Client: A phenylalanine stands out on this mostly helical site, set between an aspartate and a glutamate. The target is a YCII-related domain-containing protein from Croceibacterium, and the binder is a 94-residue minibinder.

The target sequence is MTKNFVAMVERTEKWDRTKDAFEQEGFAEHAAYMGELERSGMIAMAGLLAESELILFVMRANDIEEVRKAFAADPMQQSGLARLIRLEEAHFRIGAPQRMGG

The starting binder is DEEEEEEEARRLMRKAEAFLKIFAEMAEGNPELTKVSEEAVEEVEEAKRSGADREALERLLERMYENMSEPAKSPGEERLVAAFDFAARMILYQ

Predicted complex (target, then binder):
Amino acid sequence: MTKNFVAMVERTEKWDRTKDAFEQEGFAEHAAYMGELERSGMIAMAGLLAESELILFVMRANDIEEVRKAFAADPMQQSGLARLIRLEEAHFRIGAPQRMGG
Amino acid sequence: DEEEEEEEARRLMRKAEAFLKIFAEMAEGNPELTKVSEEAVEEVEEAKRSGADREALERLLERMYENMSEPAKSPGEERLVAAFDFAARMILYQ
């Protein structure tokens, strides 16, 4: 049974704030990995929070450990450029993500 | 105003060019994706010279996604196309 999760990711002190995301070490591998998660349906939404610059994710998976493992495999988390700081199951009342094909 | 929009478009074009050069390196060893990537770099350089606006960049990136999706066959090639799609949306929205 697929559930929804909200995750928050922060950029760490290793993130080079003088460069764009495209210029960070390992960006290509990170982008490919995230694209795979989106294509598989695991990422429903993602975006940068404008003031805090935290990255919000809405994830779909069968359980929370599946989501935690997915973030742990992110090349940017493995390199220490990004860190998962919050993850919990969410029950959306309005605007709930829809899954194509179930 | 028009000057701010032109500056934003130039900034977006520079980001797109930087990304496409990185993507071309990732596509090395994939003749069809390399060809599409090289054509895309040339198109962005021409868009910069012609002063293309944001809307032109959106159409260019969308067409490039389509051109790369057609020849991509292996899981590795599909991952590259997915990376392009993800990054292109970052360029357009952030």

How do they meet?

Consultant: Binder helix 1 lays Phe19 and Ile22 against that phenylalanine, target Phe22, while its Lys15 forms a salt bridge with target Asp20. Binder helix 4 runs along the target from Phe27 to Glu38, which pairs with binder Arg89. All the structures and changes in binding we discuss are predictions, not measurements.

Client: Does Ala47Ser + Phe86Val reduce the binder's affinity for the target?

Consultant: No, predicted affinity increases, and this becomes the running best. On helix 4, Phe86 rests on target Ala31 and Met34, whereas the smaller valine meets Met34, Gly35 and Glu38. The binder shifts, giving up contacts from its Phe19, Met26 and Ala83, while its Arg11 pairs with target Asp20 and its Arg14 with Asp20 and Glu23. Position 47, on helix 2, has no lasting contact either way, though neither mutation is tested alone.

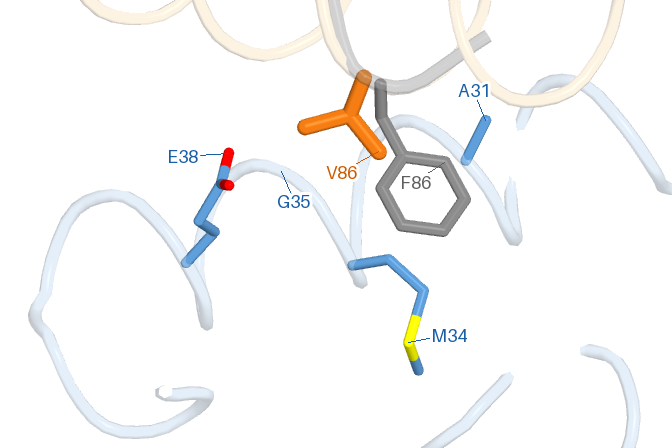
Phe86Val, with the old side chain in grey, the new in orange, and target Ala31, Met34, Gly35 and Glu38 in blue. Here and below, any dashes link polar atoms that lie close in one sampled model; a bond that most other predictions lack is treated as absent in the text.

Client: Is complex formation favoured or disfavoured by Glu5Ala + Arg79Lys?

Consultant: Neither; predicted formation is about the same, so the running best stays. Position 5, on helix 1, is off the interface. Arg79, on helix 4, pairs with target Glu36 but also lies against the like-charged target Arg39. Lysine keeps neither contact, so losing an attraction and a repulsion may roughly balance.

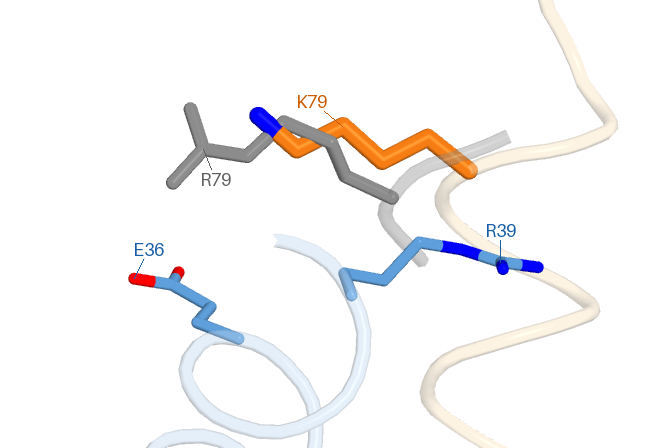
Arg79Lys, shown with target Glu36 and Arg39.

Client: Does the Lys15Glu variant represent an improvement in binding?

Consultant: No, a large predicted regression. Lys15 lies against target Phe22 in the running best, and with glutamate the binder cannot be placed reliably. A plausible cause is the arrival of a negative charge near target Asp20.

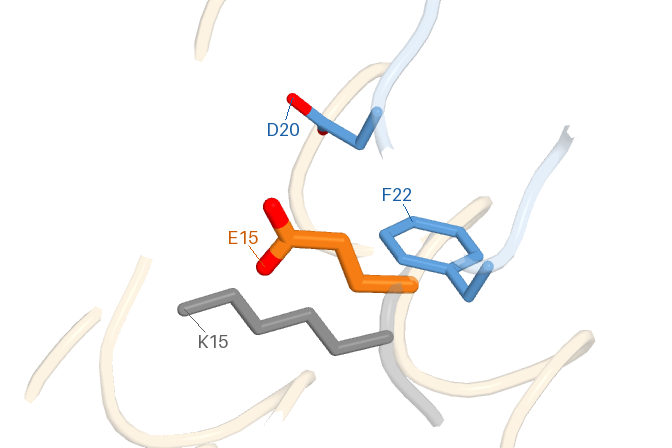
Lys15Glu, shown with target Asp20 and Phe22.

Client: Does Ala52Gly reduce affinity?

Consultant: Yes, computed affinity falls sharply, and no dependable binding arrangement emerges. Ala52 sits in a binder loop without a stable target contact, so the interface offers no explanation. Glycine may make the loop too flexible to keep the helices aligned.

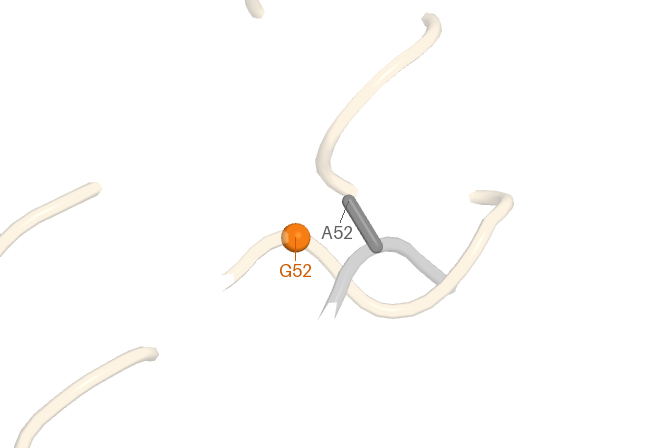
Ala52Gly, with no target residue close enough to draw.

Client: Is complex formation favoured or disfavoured by Arg79Lys + Ala82Ile?

Consultant: Favoured in the prediction, and both mutations join the running best. On helix 4, Ala82 only grazes target Arg39, but isoleucine covers Ala32, Gly35 and Arg39. Position 79 leaves target Glu36 and Arg39 for Ala32. The binder shifts, bringing its Phe19 and Ile22 onto target Phe22 and its Tyr65 into a hydrogen bond with target Arg39, while its Arg11 and Arg14 lose their salt bridges. Isoleucine probably fills space above the small target residues, although the lysine may also contribute.

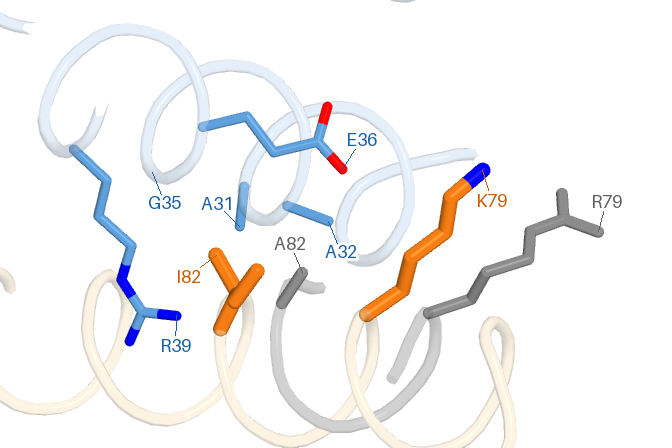
Arg79Lys + Ala82Ile, shown with target Ala31, Ala32, Gly35, Glu36 and Arg39.

Client: Is Phe19Ile an improvement in binding?

Consultant: No, a modelled regression. Binder Phe19 touches target Phe22, and isoleucine does not, perhaps because it lacks the ring's reach. As the binder moves, its Ile22 slips from target Phe22 to Phe27, its Tyr65 loses the hydrogen bond, and its Ile82 leaves target Ala32. Binder Arg14 regains its salt bridges, apparently without making up the loss.

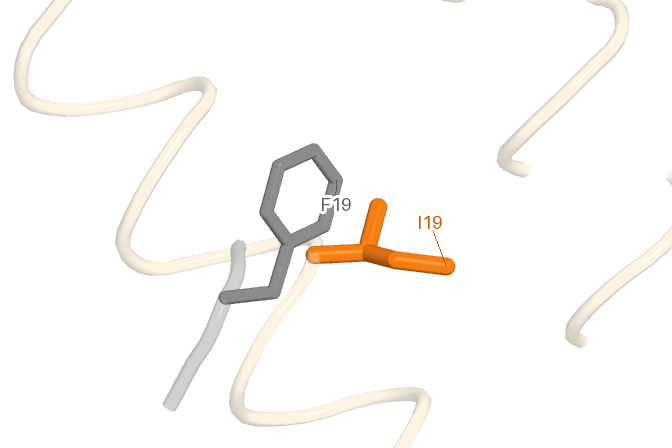
Phe19Ile, with no target residue near enough to show.

Client: Does Arg89Tyr lower affinity for the target?

Consultant: Yes, affinity is expected to drop greatly, and the complex has no convincing arrangement. Arg89, on helix 4, forms a salt bridge with target Glu38 that neutral tyrosine cannot replace. Binder Asp85 also lies near that glutamate in the starting design, so the arginine may help offset a repulsion.

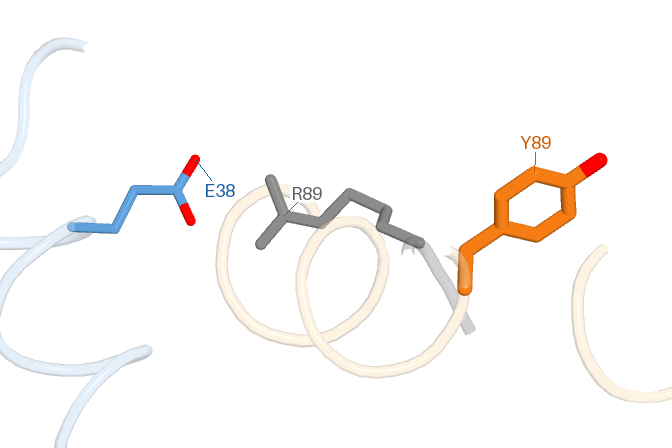
Arg89Tyr, shown with target Glu38.

Client: Does Phe19Leu + Ala24Ile favour or disfavour the complex?

Consultant: It is predicted to disfavour it, and the binder sits differently. Leucine, like isoleucine, loses the contact with target Phe22, while position 24, also on helix 1, engages the target in neither form. That fits a preference for a ring at binder position 19, but the added bulk at 24 could share the blame.

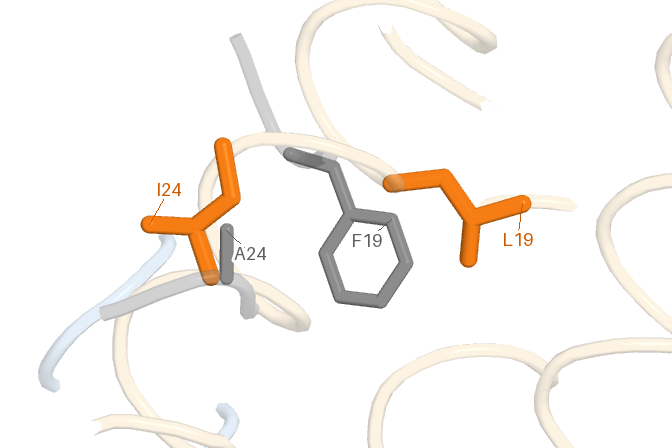
Phe19Leu + Ala24Ile, with no target residue within drawing range.

Client: Does the Leu12Gln variant improve binding?

Consultant: No, computed binding is worse. Neither side chain at this helix 1 position holds a target contact, so the effect seems indirect, perhaps through the binder's own packing. The binder shifts: its Phe19 and Ile22 leave target Phe22 and its Tyr65 leaves target Arg39, while Ile22 and Val86 pick up target Phe27 and Gly35, respectively.

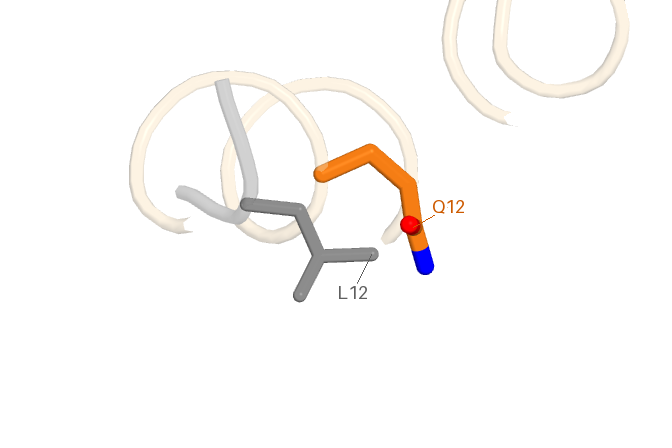
Leu12Gln, with no target residue close enough to appear.

Client: Does Lys15Gln + Ile82Ala reduce affinity?

Consultant: Yes, predicted affinity decreases. Gln15 gives up the lysine's contacts with target Asp20 and Phe22, and Ala82 keeps target Arg39 but loses Ala32 and Gly35. Binder Phe19, Ile22 and Tyr65 again lose their partners, despite gains that include a salt bridge from binder Arg14 to target Asp20. Both mutations remove packing, so either could be responsible.

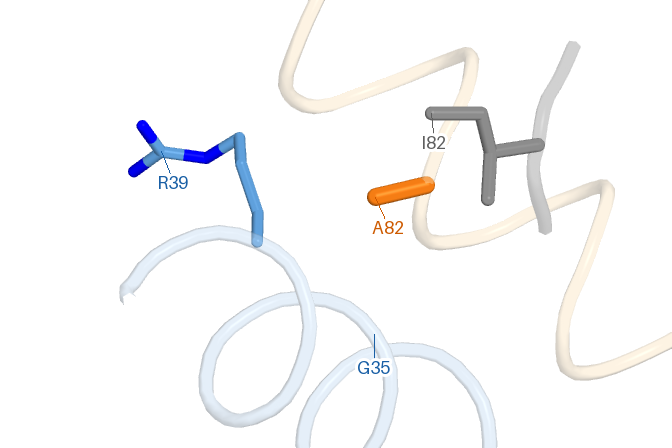
Ile82Ala, shown with target Gly35 and Arg39.

Client: Is complex formation favoured or disfavoured by Phe19Thr + Lys79Tyr?

Consultant: Strongly disfavoured in the prediction, with no trustworthy placement to inspect. In the running best, Phe19 meets target Phe22 and Lys79 meets target Ala32. Small, polar threonine is probably a poor substitute for the ring, and tyrosine may crowd the target helix, but the effects cannot be separated.

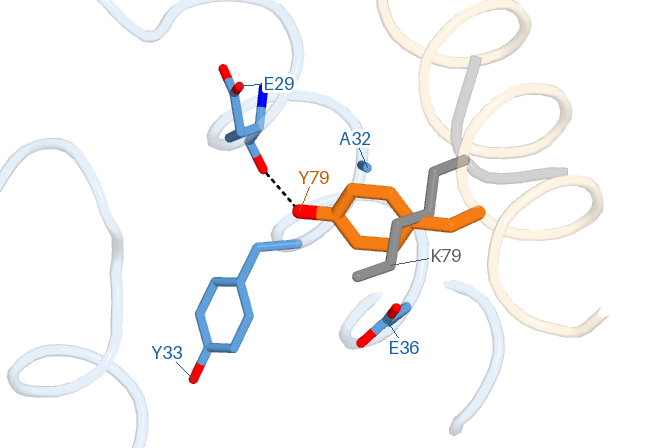
Lys79Tyr, shown with target Glu29, Ala32, Tyr33 and Glu36.

Client: Does Val36Ile represent an improvement in binding?

Consultant: Yes, a predicted improvement, and it is carried into the running best. Neither residue at this helix 2 position has a lasting target contact, and the only interface change is that binder Lys15 leaves target Phe22. That does not explain the gain; the extra carbon may improve packing within the binder.

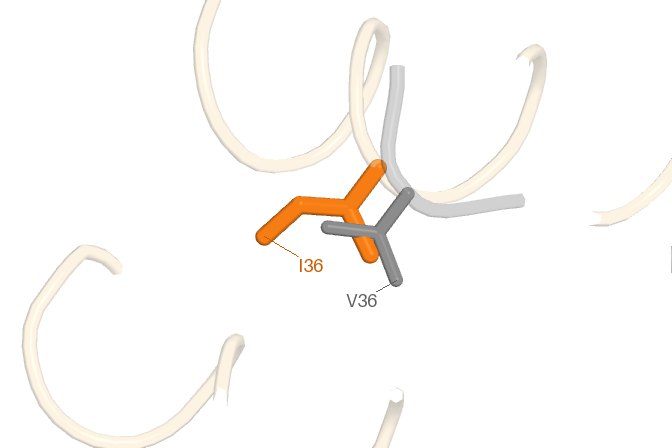
Val36Ile, with no target residue near enough to draw.

Client: Does Ile22Leu + Ile91Phe weaken the binder's affinity?

Consultant: Yes, modelled affinity falls steeply. Ile22 on helix 1 and Ile91 on helix 4 both press against target Phe22, whereas their replacements merely brush it, and binder Ala18 loses touch with it too. Both replacements are hydrophobic, which suggests that shape matters at one or both positions.

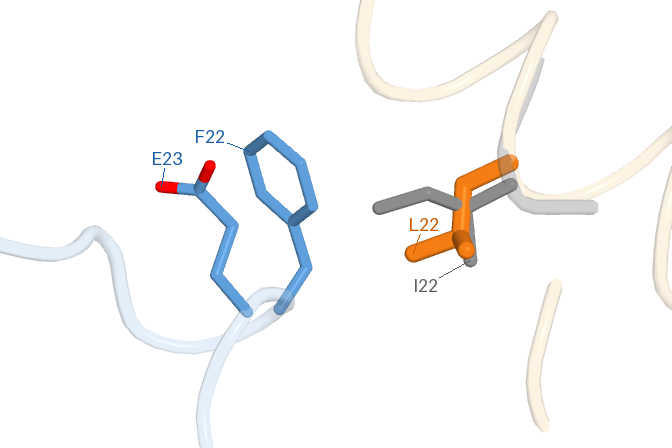
Ile22Leu, shown with target Phe22 and Glu23.

Client: Is the complex favoured or disfavoured by Lys15Gln + Ile22Arg?

Consultant: It is computed to be heavily disfavoured. Gln15 still lies against target Asp20, but a hydrogen bond replaces the lysine's salt bridge. Binder Arg22 only skims target Phe22, Glu23 and Gln24, where isoleucine sits against the Phe22 ring. The lost charge pair and the lost nonpolar packing may both count.

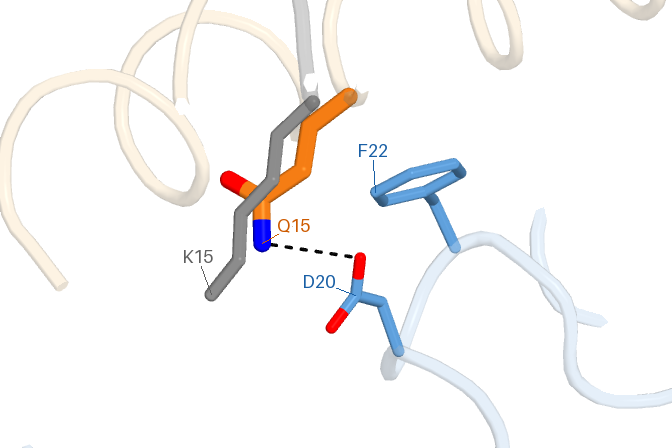
Lys15Gln, shown with target Asp20 and Phe22.

Client: Is the Phe19Val + Ile82Glu variant an improvement?

Consultant: No, a large predicted regression, leaving the binder's position uncertain. Valine removes the ring that meets target Phe22, and glutamate puts a charge where isoleucine covers target Ala32, Gly35 and Arg39. Glutamate could in principle pair with that arginine, but alanine and glycine offer a charge little. Either mutation might account for the result.

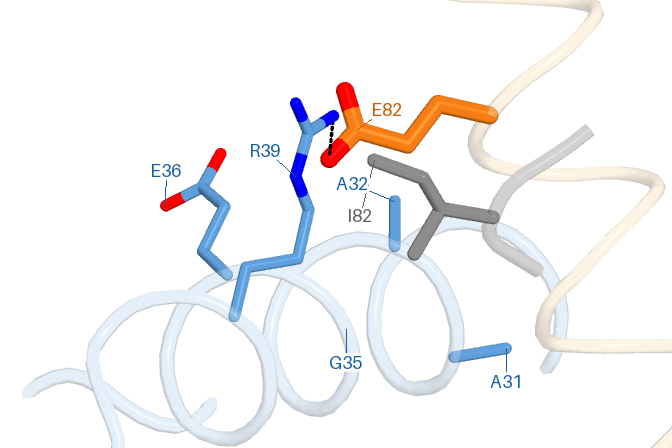
Ile82Glu, shown with target Ala31, Ala32, Gly35, Glu36 and Arg39.

Client: Does Arg49Lys reduce affinity?

Consultant: No, predicted affinity is about steady, and the running best is unchanged. The swap preserves a positive charge on helix 2, away from the interface. Binder Lys15 regains its contact with target Phe22, to no evident benefit.

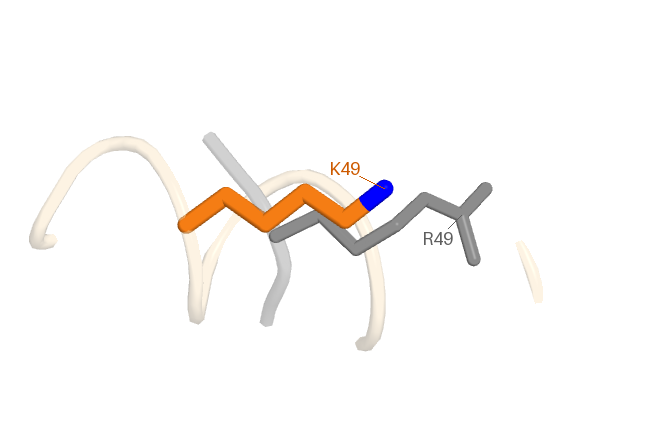
Arg49Lys, with no target residue close enough to show.

Client: Is complex formation favoured or disfavoured by Ala18Arg?

Consultant: Favoured, by prediction, and this variant becomes the running best. Ala18, on helix 1, touches only target Phe22. Arginine keeps that contact and adds salt bridges to target Asp20 and Glu23, while binder Lys15 returns to the ring. Arginine seems to suit this patch because its long stem can lie against the phenylalanine while its charged tip reaches the flanking acids.

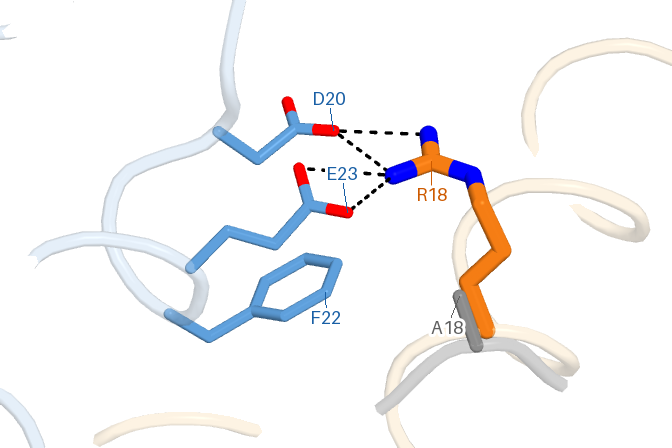
Ala18Arg, shown with target Asp20, Phe22 and Glu23.

Client: Which design is best overall?

Consultant: The one combining Ala18Arg + Val36Ile + Ala47Ser + Arg79Lys + Ala82Ile + Phe86Val, which is predicted to bind far better than the starting binder.

Its sequence is DEEEEEEEARRLMRKAERFLKIFAEMAEGNPELTKISEEAVEEVEESKRSGADREALERLLERMYENMSEPAKSPGEEKLVIAFDVAARMILYQ

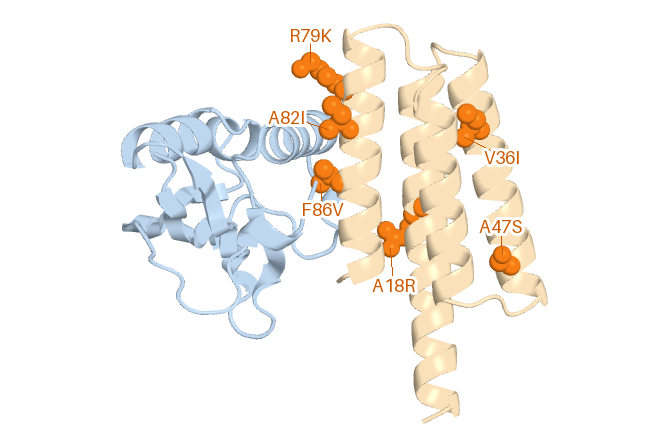
The whole final complex, with the target in pale blue, the binder in pale orange, and side chains that differ from the start as orange spheres.

Client: What does this target want from a binder?

Consultant: The predictions favour a fitted hydrophobic surround for target Phe22, edged with positive charge. In the binder, that means an aromatic ring at 19, isoleucines at 22 and 91, and Lys15 and Arg18 to touch the ring while pairing with the neighbouring acids. The evidence for those isoleucines comes only from paired mutations.

Along binder helix 4, they favour nonpolar side chains sized to the surface: Ile82 over target Ala32 and Gly35, and the compact Val86 by target Ala31, though each arrives with a second mutation. Binder Ala83, Ala87 and Met90 complete that face but are never varied. Binder Arg89 supplies a positive partner for target Glu38, and Tyr65 on helix 3 hydrogen-bonds to target Arg39.

The predictions argue against a negative charge at binder position 15, aliphatic replacements for Phe19 and tyrosine in place of Arg89, and less certainly against charge at 22 or a small or acidic residue at 82. Away from the interface, they favour keeping binder Leu12 and Ala52 and using isoleucine at 36, probably because the fold must hold both contact helices in place.